A tryptophan on a surface loop, beside a helix bearing leucines and isoleucines, was the most distinctive residue of this site on a Nudix hydrolase domain-containing protein from Bacillales.

The target sequence was: MGYIEDLRALVGTRALILTGVTVLVIDQNSRFLMVQSDKLWKLPGGFIELGESAEEACRREILEETGINIGNLQLIGVFSGKDYFTKLPNGDEYFPVNIAYVTEEILSGDLKPDDIEIQKVQFFKWSSFPKDLTERDRQIFQSFIENLILEGRKGLK

The starting minibinder, 87 residues long, was: DDDEEEEIREEVYAKLDELIVLLRRFQRVRADDDGDEDEERRLKKRIEKVMEQIYKKMENNKDVFDDDDYKDFNPVNFKELMFYIIQ

Backbone model:
Amino acid sequence: MGYIEDLRALVGTRALILTGVTVLVIDQNSRFLMVQSDKLWKLPGGFIELGESAEEACRREILEETGINIGNLQLIGVFSGKDYFTKLPNGDEYFPVNIAYVTEEILSGDLKPDDIEIQKVQFFKWSSFPKDLTERDRQIFQSFIENLILEGRKGLK
Amino acid sequence: DDDEEEEIREEVYAKLDELIVLLRRFQRVRADDDGDEDEERRLKKRIEKVMEQIYKKMENNKDVFDDDDYKDFNPVNFKELMFYIIQ
């Protein structure tokens, strides 16, 4: 039993603040890793468990969902607030605090979905992103791209 | 027409894909203290050219990129992206 399941047993469906991670994994061809659950493509990630650092949660979730081991992580930002409120089909409510990271380091493993919650895993070029991304994932990618352009422009001077 | 508009969007998206590749490579070359100064200079010129090409194509085809039906095809807001490109 996990931390969140234990907490729900005590508090029911009441709104919680829950902390999670999302990872933008970029391969050598500048493609971005996505996972599919219930026909919806999204960036991989999940909730932080008791005792984990955010970075440990990133590595655990990517390995669990996609079968690969990743290396160094760099922070993109923190995505939270009322616009990210979530109500699950079972009635559970939460306000996420989502910590987004990027990595270019794919260390080992073969890309494979977990086949429990995640049915497909795939790298996408920017031009081929699924059209129905969540607003959170759009903002994570937007923040990454904006910073990439800003840092590039500093170098052009 | 619809075929012409789609070609315009596809051309811009291809250049945006290339821009990401160039910017990531530029970042790596610049971060390396022993980095190749000739490669850095070549990347700088190519990045500037690609950014100019994107800007001109979008500016000359504003009606294509302001169309609400197609604005969500790319996860990045085009108007905000252009702000960063022309800075």

All structures and binding effects here were computed, and none was measured. The binder's first helix lay across that tryptophan, Trp126, and the target's Ile145, Leu148 and Ile149, with its fourth helix alongside. Each mutant was built on the best design so far, the parent.

The first mutant combined Q27H and A31M in helix 1, where Gln27 only grazed target Leu148 and Ala31 had no lasting contact. It was predicted to outperform the parent and replaced it. In a shifted pose, His27 rested on Leu148 and hydrogen-bonded to target Glu151, which Met31 also touched. Together they probably extended the grip along the target's helix.

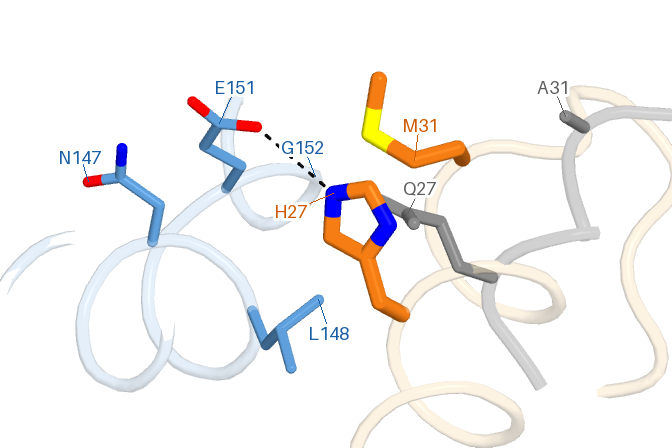
Q27H and A31M near target Leu148 and Glu151, with old side chains gray, new ones orange and target residues blue. These views use one predicted model apiece and draw its polar contacts as dashes; only those that persist from model to model count as bonds in the text.

D17M replaced an aspartate that touched target Lys125 and hydrogen-bonded to the Ser127 side chain and the backbone of Trp126 and Ser127. It was expected to weaken the complex greatly. No reliable pose emerged, plausibly because methionine cannot reproduce a carboxylate's hydrogen bonds to that loop.

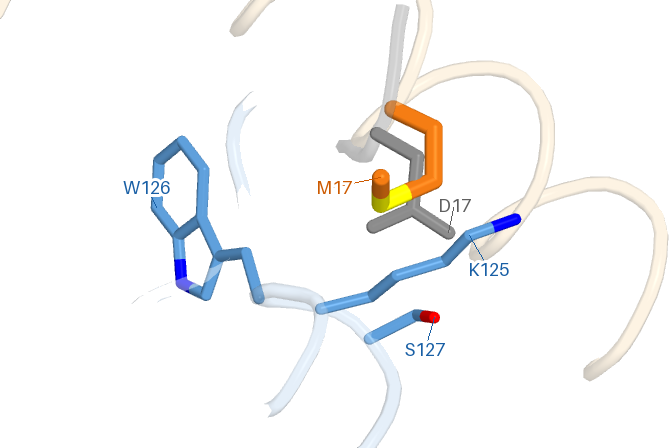
D17M laid onto the parent's pose, beside target Lys125, Trp126 and Ser127.

R24E came with D72Q. Binder Arg24 formed a salt bridge with target Glu104 and hydrogen bonds to Ser30 and the Asp27 backbone, while binder Asp72 paired with target Lys131 and Arg138. Were both adopted, the prediction was a far weaker hold on the target. The binder could not be placed with confidence. A glutamate facing Glu104 would probably be repelled, though the two mutations were not separated.

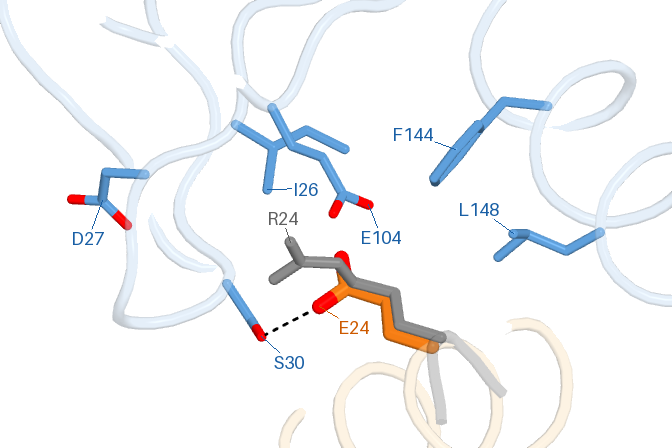
R24E near target Asp27, Ser30 and Glu104.

L19E and L23R changed two helix 1 leucines, the first lying on target Trp126 and the second on Ile145, Leu148 and Ile149. This mutant's computed standing was far below the parent's, and its pose was uncertain. Burying charges against such nonpolar surfaces would likely strip their water without compensation.

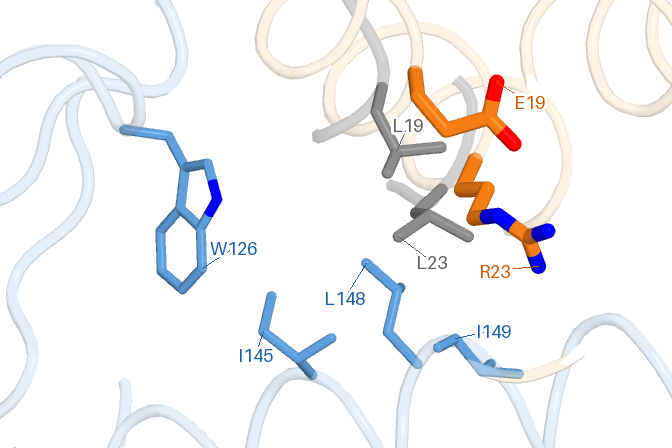
L19E and L23R with target Trp126, Ile145, Leu148 and Ile149.

In the K71E and L81V mutant, the old lysine had leaned on target Arg138 and the old leucine on Glu146 and Ile149. The pair was expected to destabilize the complex severely. Neither new residue kept a steady contact: the glutamate made no salt bridge to Arg138, and the valine was probably too short to reach the target's helix.

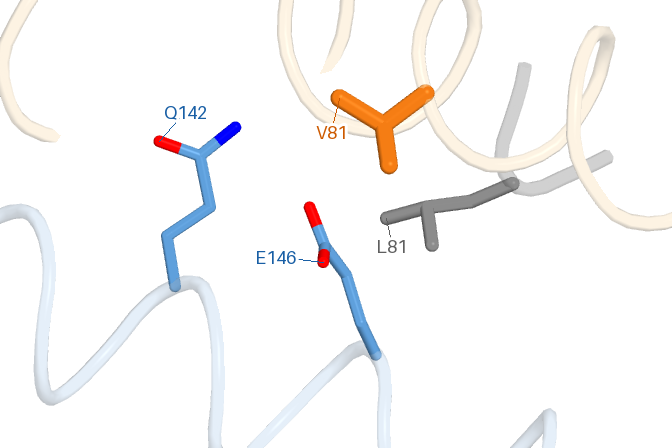
L81V near target Gln142 and Glu146, with the parent laid onto the new pose.

I20H and K44D replaced an isoleucine nestled against target Ser30, Phe32 and Trp126 and a lysine close to the like-charged target Arg153. With these adopted, the modelled hold was much weaker, and no convincing pose remained. A polar imidazole may have suited the aromatic patch poorly, outweighing any attraction between the new aspartate and Arg153.

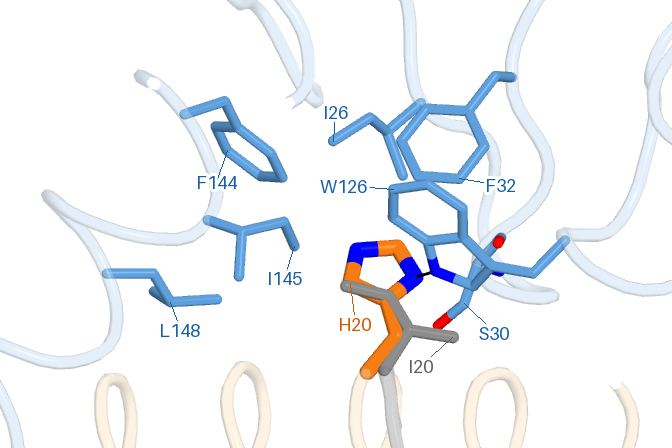
I20H among target Ser30, Phe32 and Trp126.

E40Y altered a helix 2 glutamate that had no regular partner on the target. It was predicted to underperform the parent by a wide margin. Tyr40 hydrogen-bonded to the backbone of target Gly155, but the pose shifted, separating binder Ile20, Leu23 and His27 from target Ser30, Ile145 and Glu151, respectively. The peripheral bond apparently came at the expense of better contacts.

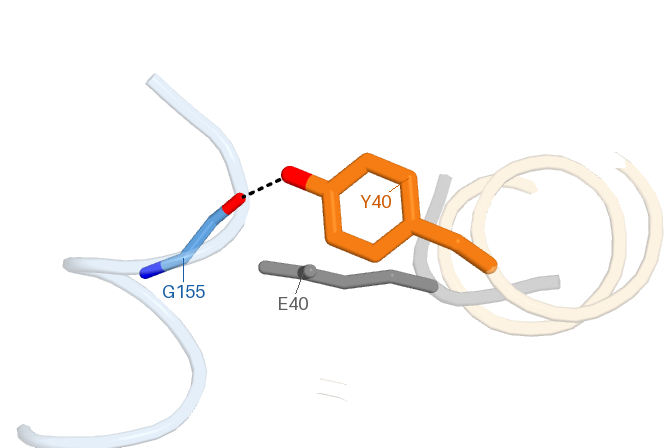
E40Y beside target Gly155, with the parent laid onto the new pose.

L19V and L23V returned to the leucines covering target Trp126 and the patch around Leu148. They were expected to weaken the complex sharply, and no dependable pose was found. Hydrophobicity alone seemed insufficient at one or both positions, since valine has less reach than leucine and is less comfortable in a helix.

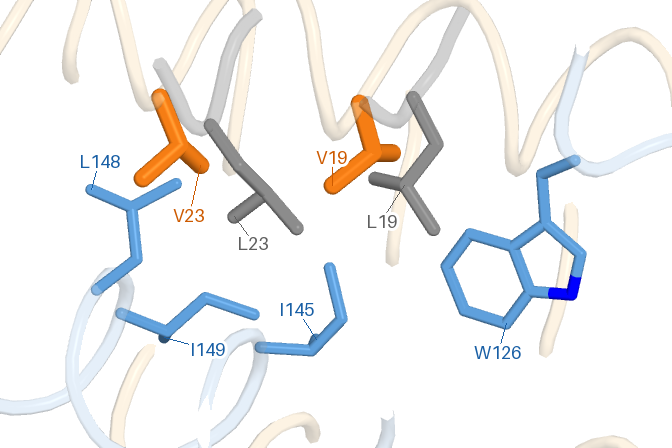
L19V and L23V with target Trp126, Ile145, Leu148 and Ile149.

D17W put tryptophan in place of the aspartate bonded to the target's Trp126 and Ser127. Were it adopted, the target would be held far more weakly, by prediction. The pose was again unresolved. That both a flexible and an aromatic replacement fared badly suggested that this loop favored a small hydrogen-bond acceptor.

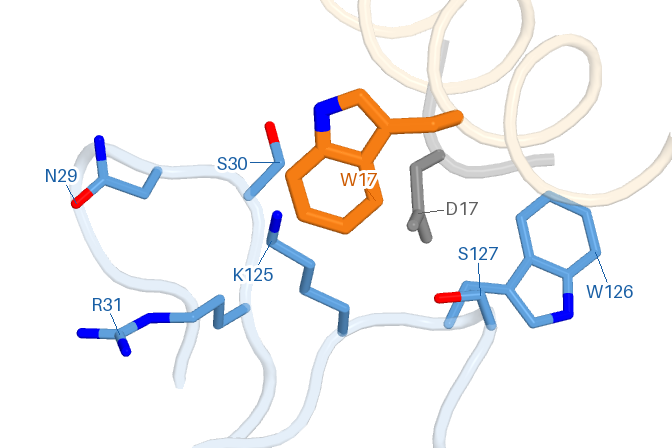
D17W laid onto the parent's pose, near target Ser30, Lys125, Trp126 and Ser127.

L16F and R24H changed a leucine on target Trp126 and the arginine linking target Asp27, Ser30 and Glu104. The mutant was computed to fall short of the parent. Phe16 still touched Trp126 and His24 hydrogen-bonded to Ser30 and Glu104, but the salt bridge and the Asp27 bond were gone. Those losses may have mattered, as may a shift that took binder Leu19 off Trp126.

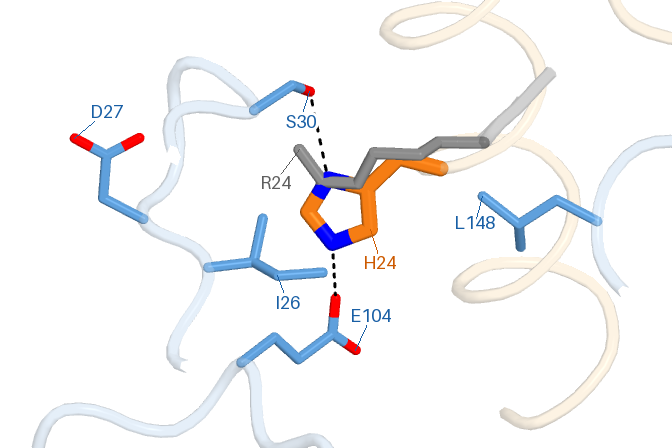
R24H near target Asp27, Ser30 and Glu104.

I20L, H27G and M31A altered the isoleucine on the target's aromatic patch and the two residues meeting target Glu151. The set was expected to weaken the complex. Leu20 kept the isoleucine's partners, whereas Gly27 and Ala31 made no lasting contact. Lost packing and hydrogen bonding there, with glycine's poor helix propensity, offered the likeliest explanation, although I20L could have contributed.

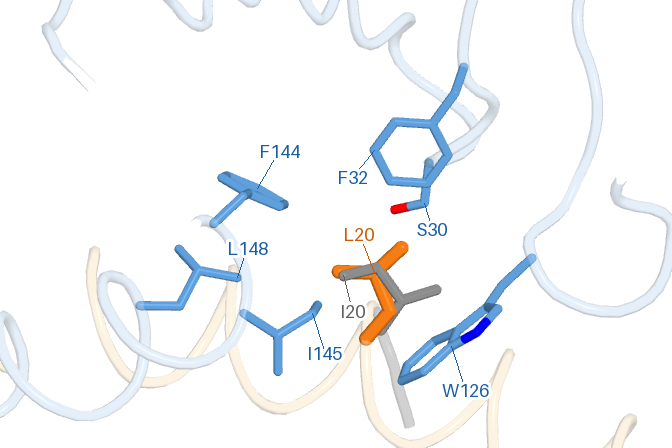
I20L among target Ser30, Phe32 and Trp126.

Y13K, L16Q and R41E came together. Binder Tyr13 had touched target Ser127 and hydrogen-bonded to Lys131, binder Leu16 lay on Trp126, and Arg41 in helix 2 had no steady partner. With all three adopted, the predicted hold was far weaker and the placement unreliable. A lysine near Lys131 might have been repelled, but no single mutation could be blamed.

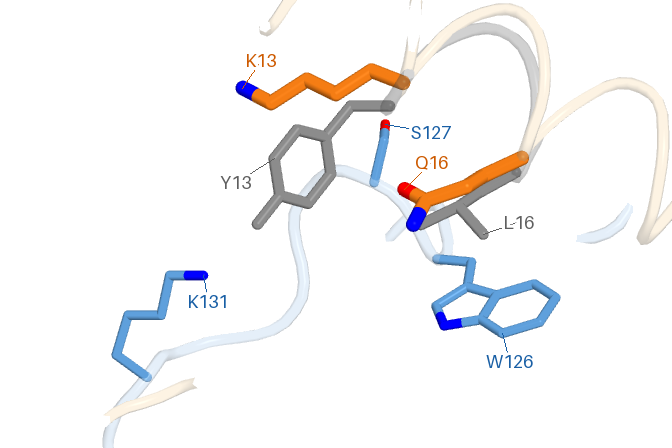
Y13K and L16Q laid onto the parent's pose, by target Trp126, Ser127 and Lys131.

Y84M exchanged a helix 4 tyrosine that rested on target Leu150. It outperformed the parent in the prediction and was carried forward. Met84 lay against both Leu150 and Glu146 of the target, perhaps because a flexible chain fitted between successive helical turns better than a ring. The gain came despite binder Asp17 losing its bond to the Trp126 backbone.

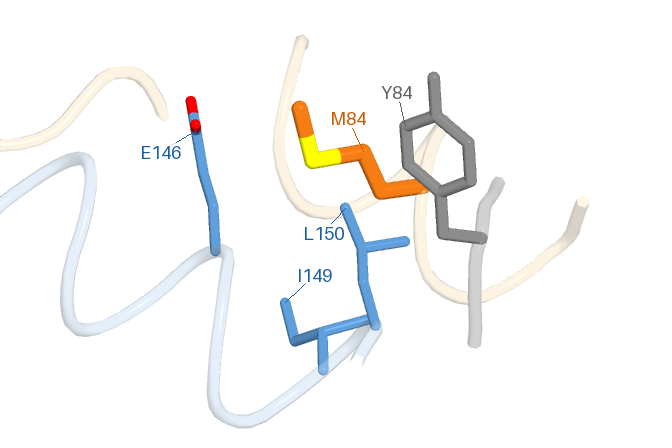
Y84M beside target Glu146, Ile149 and Leu150.

K71R, D72N and N77F followed. Binder Lys71 and Asp72 bonded through their backbones to target Arg138, with which Asp72 also formed a salt bridge, and binder Asn77 used its backbone to bond to target Gln142. The trio was expected to strengthen the complex, and this mutant became the parent. Phe77 spread over target Gln142, Ile145 and Glu146, Asn72 hydrogen-bonded to Arg138 and, through its backbone, to Trp126, and Arg71 lay against Arg138 despite their like charges. The added packing plausibly helped, but the credit could not be divided.

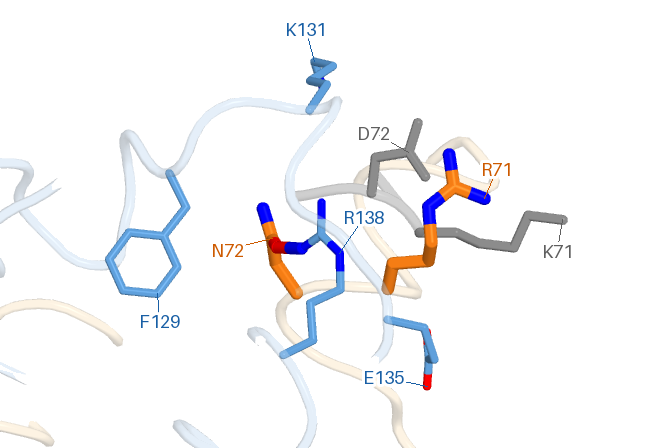
K71R and D72N near target Lys131, Glu135 and Arg138, with the previous parent laid onto the new pose.

L16Q and I47A replaced the leucine on target Trp126 and a helix 2 isoleucine without a consistent target contact. Were they adopted, the modelled hold would be much weaker. No trustworthy pose appeared, so contacts could not explain the result, though trimming Ile47 may have disturbed the binder's own packing.

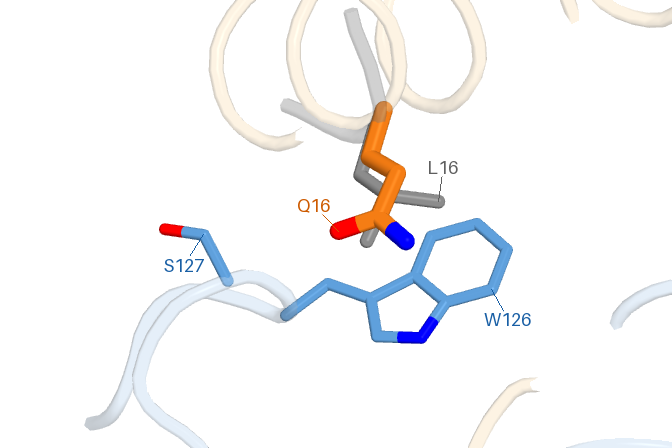
L16Q laid onto the parent's pose, beside target Trp126 and Ser127.

L16Q was next joined by F26Y and V50T. Besides the leucine on Trp126, these changed a phenylalanine that brushed target Leu148 and Ile149 and a valine with no steady contact. The computed standing was far below the parent's. The binder docked differently, with Gln16 on Ile149 and bonded to target Arg153, and neither Tyr26 nor Thr50 engaged. Three more polar side chains together may have unsettled the helical bundle.

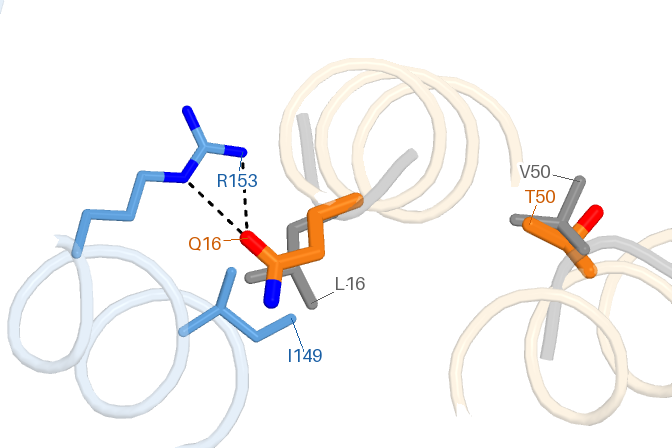
L16Q and V50T with target Ile149 and Arg153, the parent laid onto the new pose.

Another mutant paired L16Q, at the Trp126 contact, with I85L, where the isoleucine touched target Ile149. It was expected to leave the complex about unchanged, and the parent was kept. Gln16 lay along target Trp126 and Ser127, and Leu85 retained Ile149. Glutamine thus seemed tolerable at position 16, suggesting that its earlier setbacks depended on the accompanying mutations.

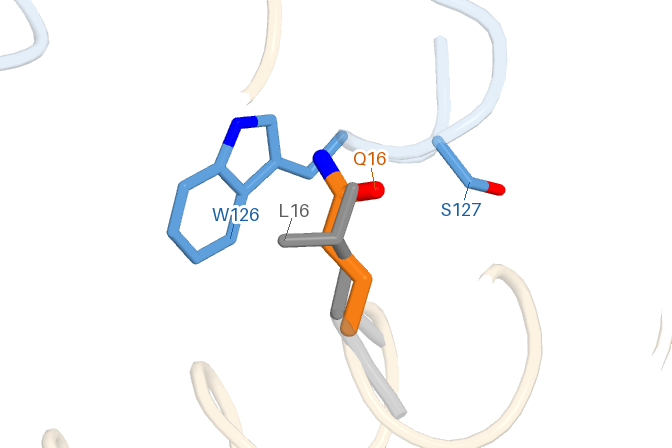
L16Q beside target Trp126 and Ser127.

N74D and L81V changed a loop asparagine with no persistent contact and the leucine now spanning target Ile145, Glu146 and Ile149. With both adopted, the target was predicted to be held more weakly. Asp74 found no partner, and Val81 reached only Ile149. As before, the shorter side chain probably cost packing, though L81V was never tested alone.

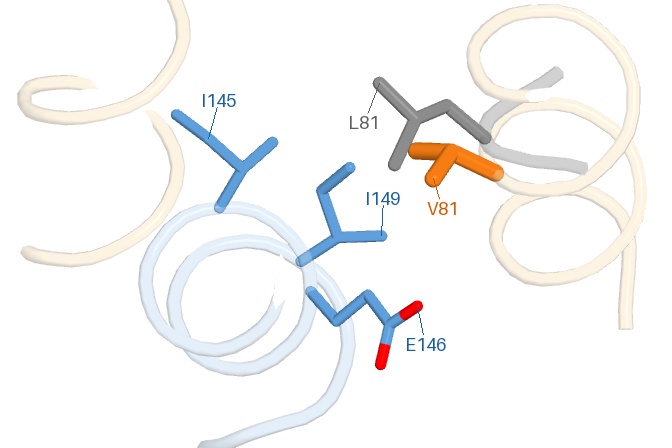
L81V near target Ile145, Glu146 and Ile149.

The best design carried Q27H, A31M, K71R, D72N, N77F and Y84M. It was predicted to bind far better than the starting design, with a confidently modelled interface.

Its sequence was: DDDEEEEIREEVYAKLDELIVLLRRFHRVRMDDDGDEDEERRLKKRIEKVMEQIYKKMENNKDVFDDDDYRNFNPVFFKELMFMIIQ

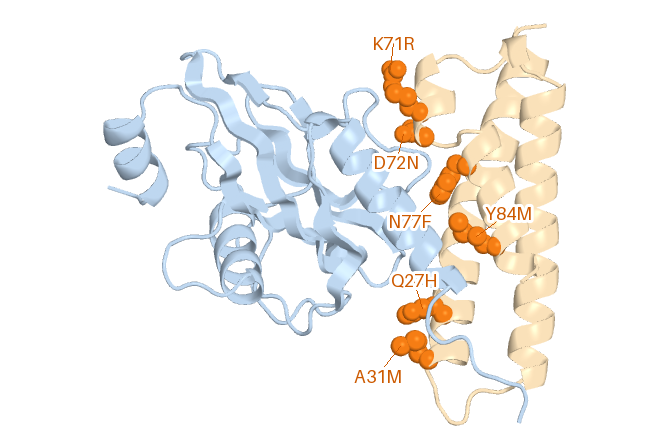
The final complex, with the target pale blue, the binder pale orange and side chains differing from the start as orange spheres.

Overall, the predictions favored nonpolar side chains with enough reach to cover the target's Trp126 and adjoining helix: binder Leu19, Ile20 and Leu23 from helix 1, and Phe77, Leu81 and Met84 from helix 4. Around these they favored specific polar partners, with binder Asp17 at the Ser127 loop, Arg24 at Glu104, and His27, accompanied by Met31, at Glu151. Binder positions 16 and 85 appeared more forgiving. They disfavored large nonpolar replacements for Asp17 and a peripheral tyrosine at position 40 and, judging from combined mutations, charged or polar groups at 19, 20 and 23, valine for the leucines at 19, 23 and 81, and loss of the arginine at 24.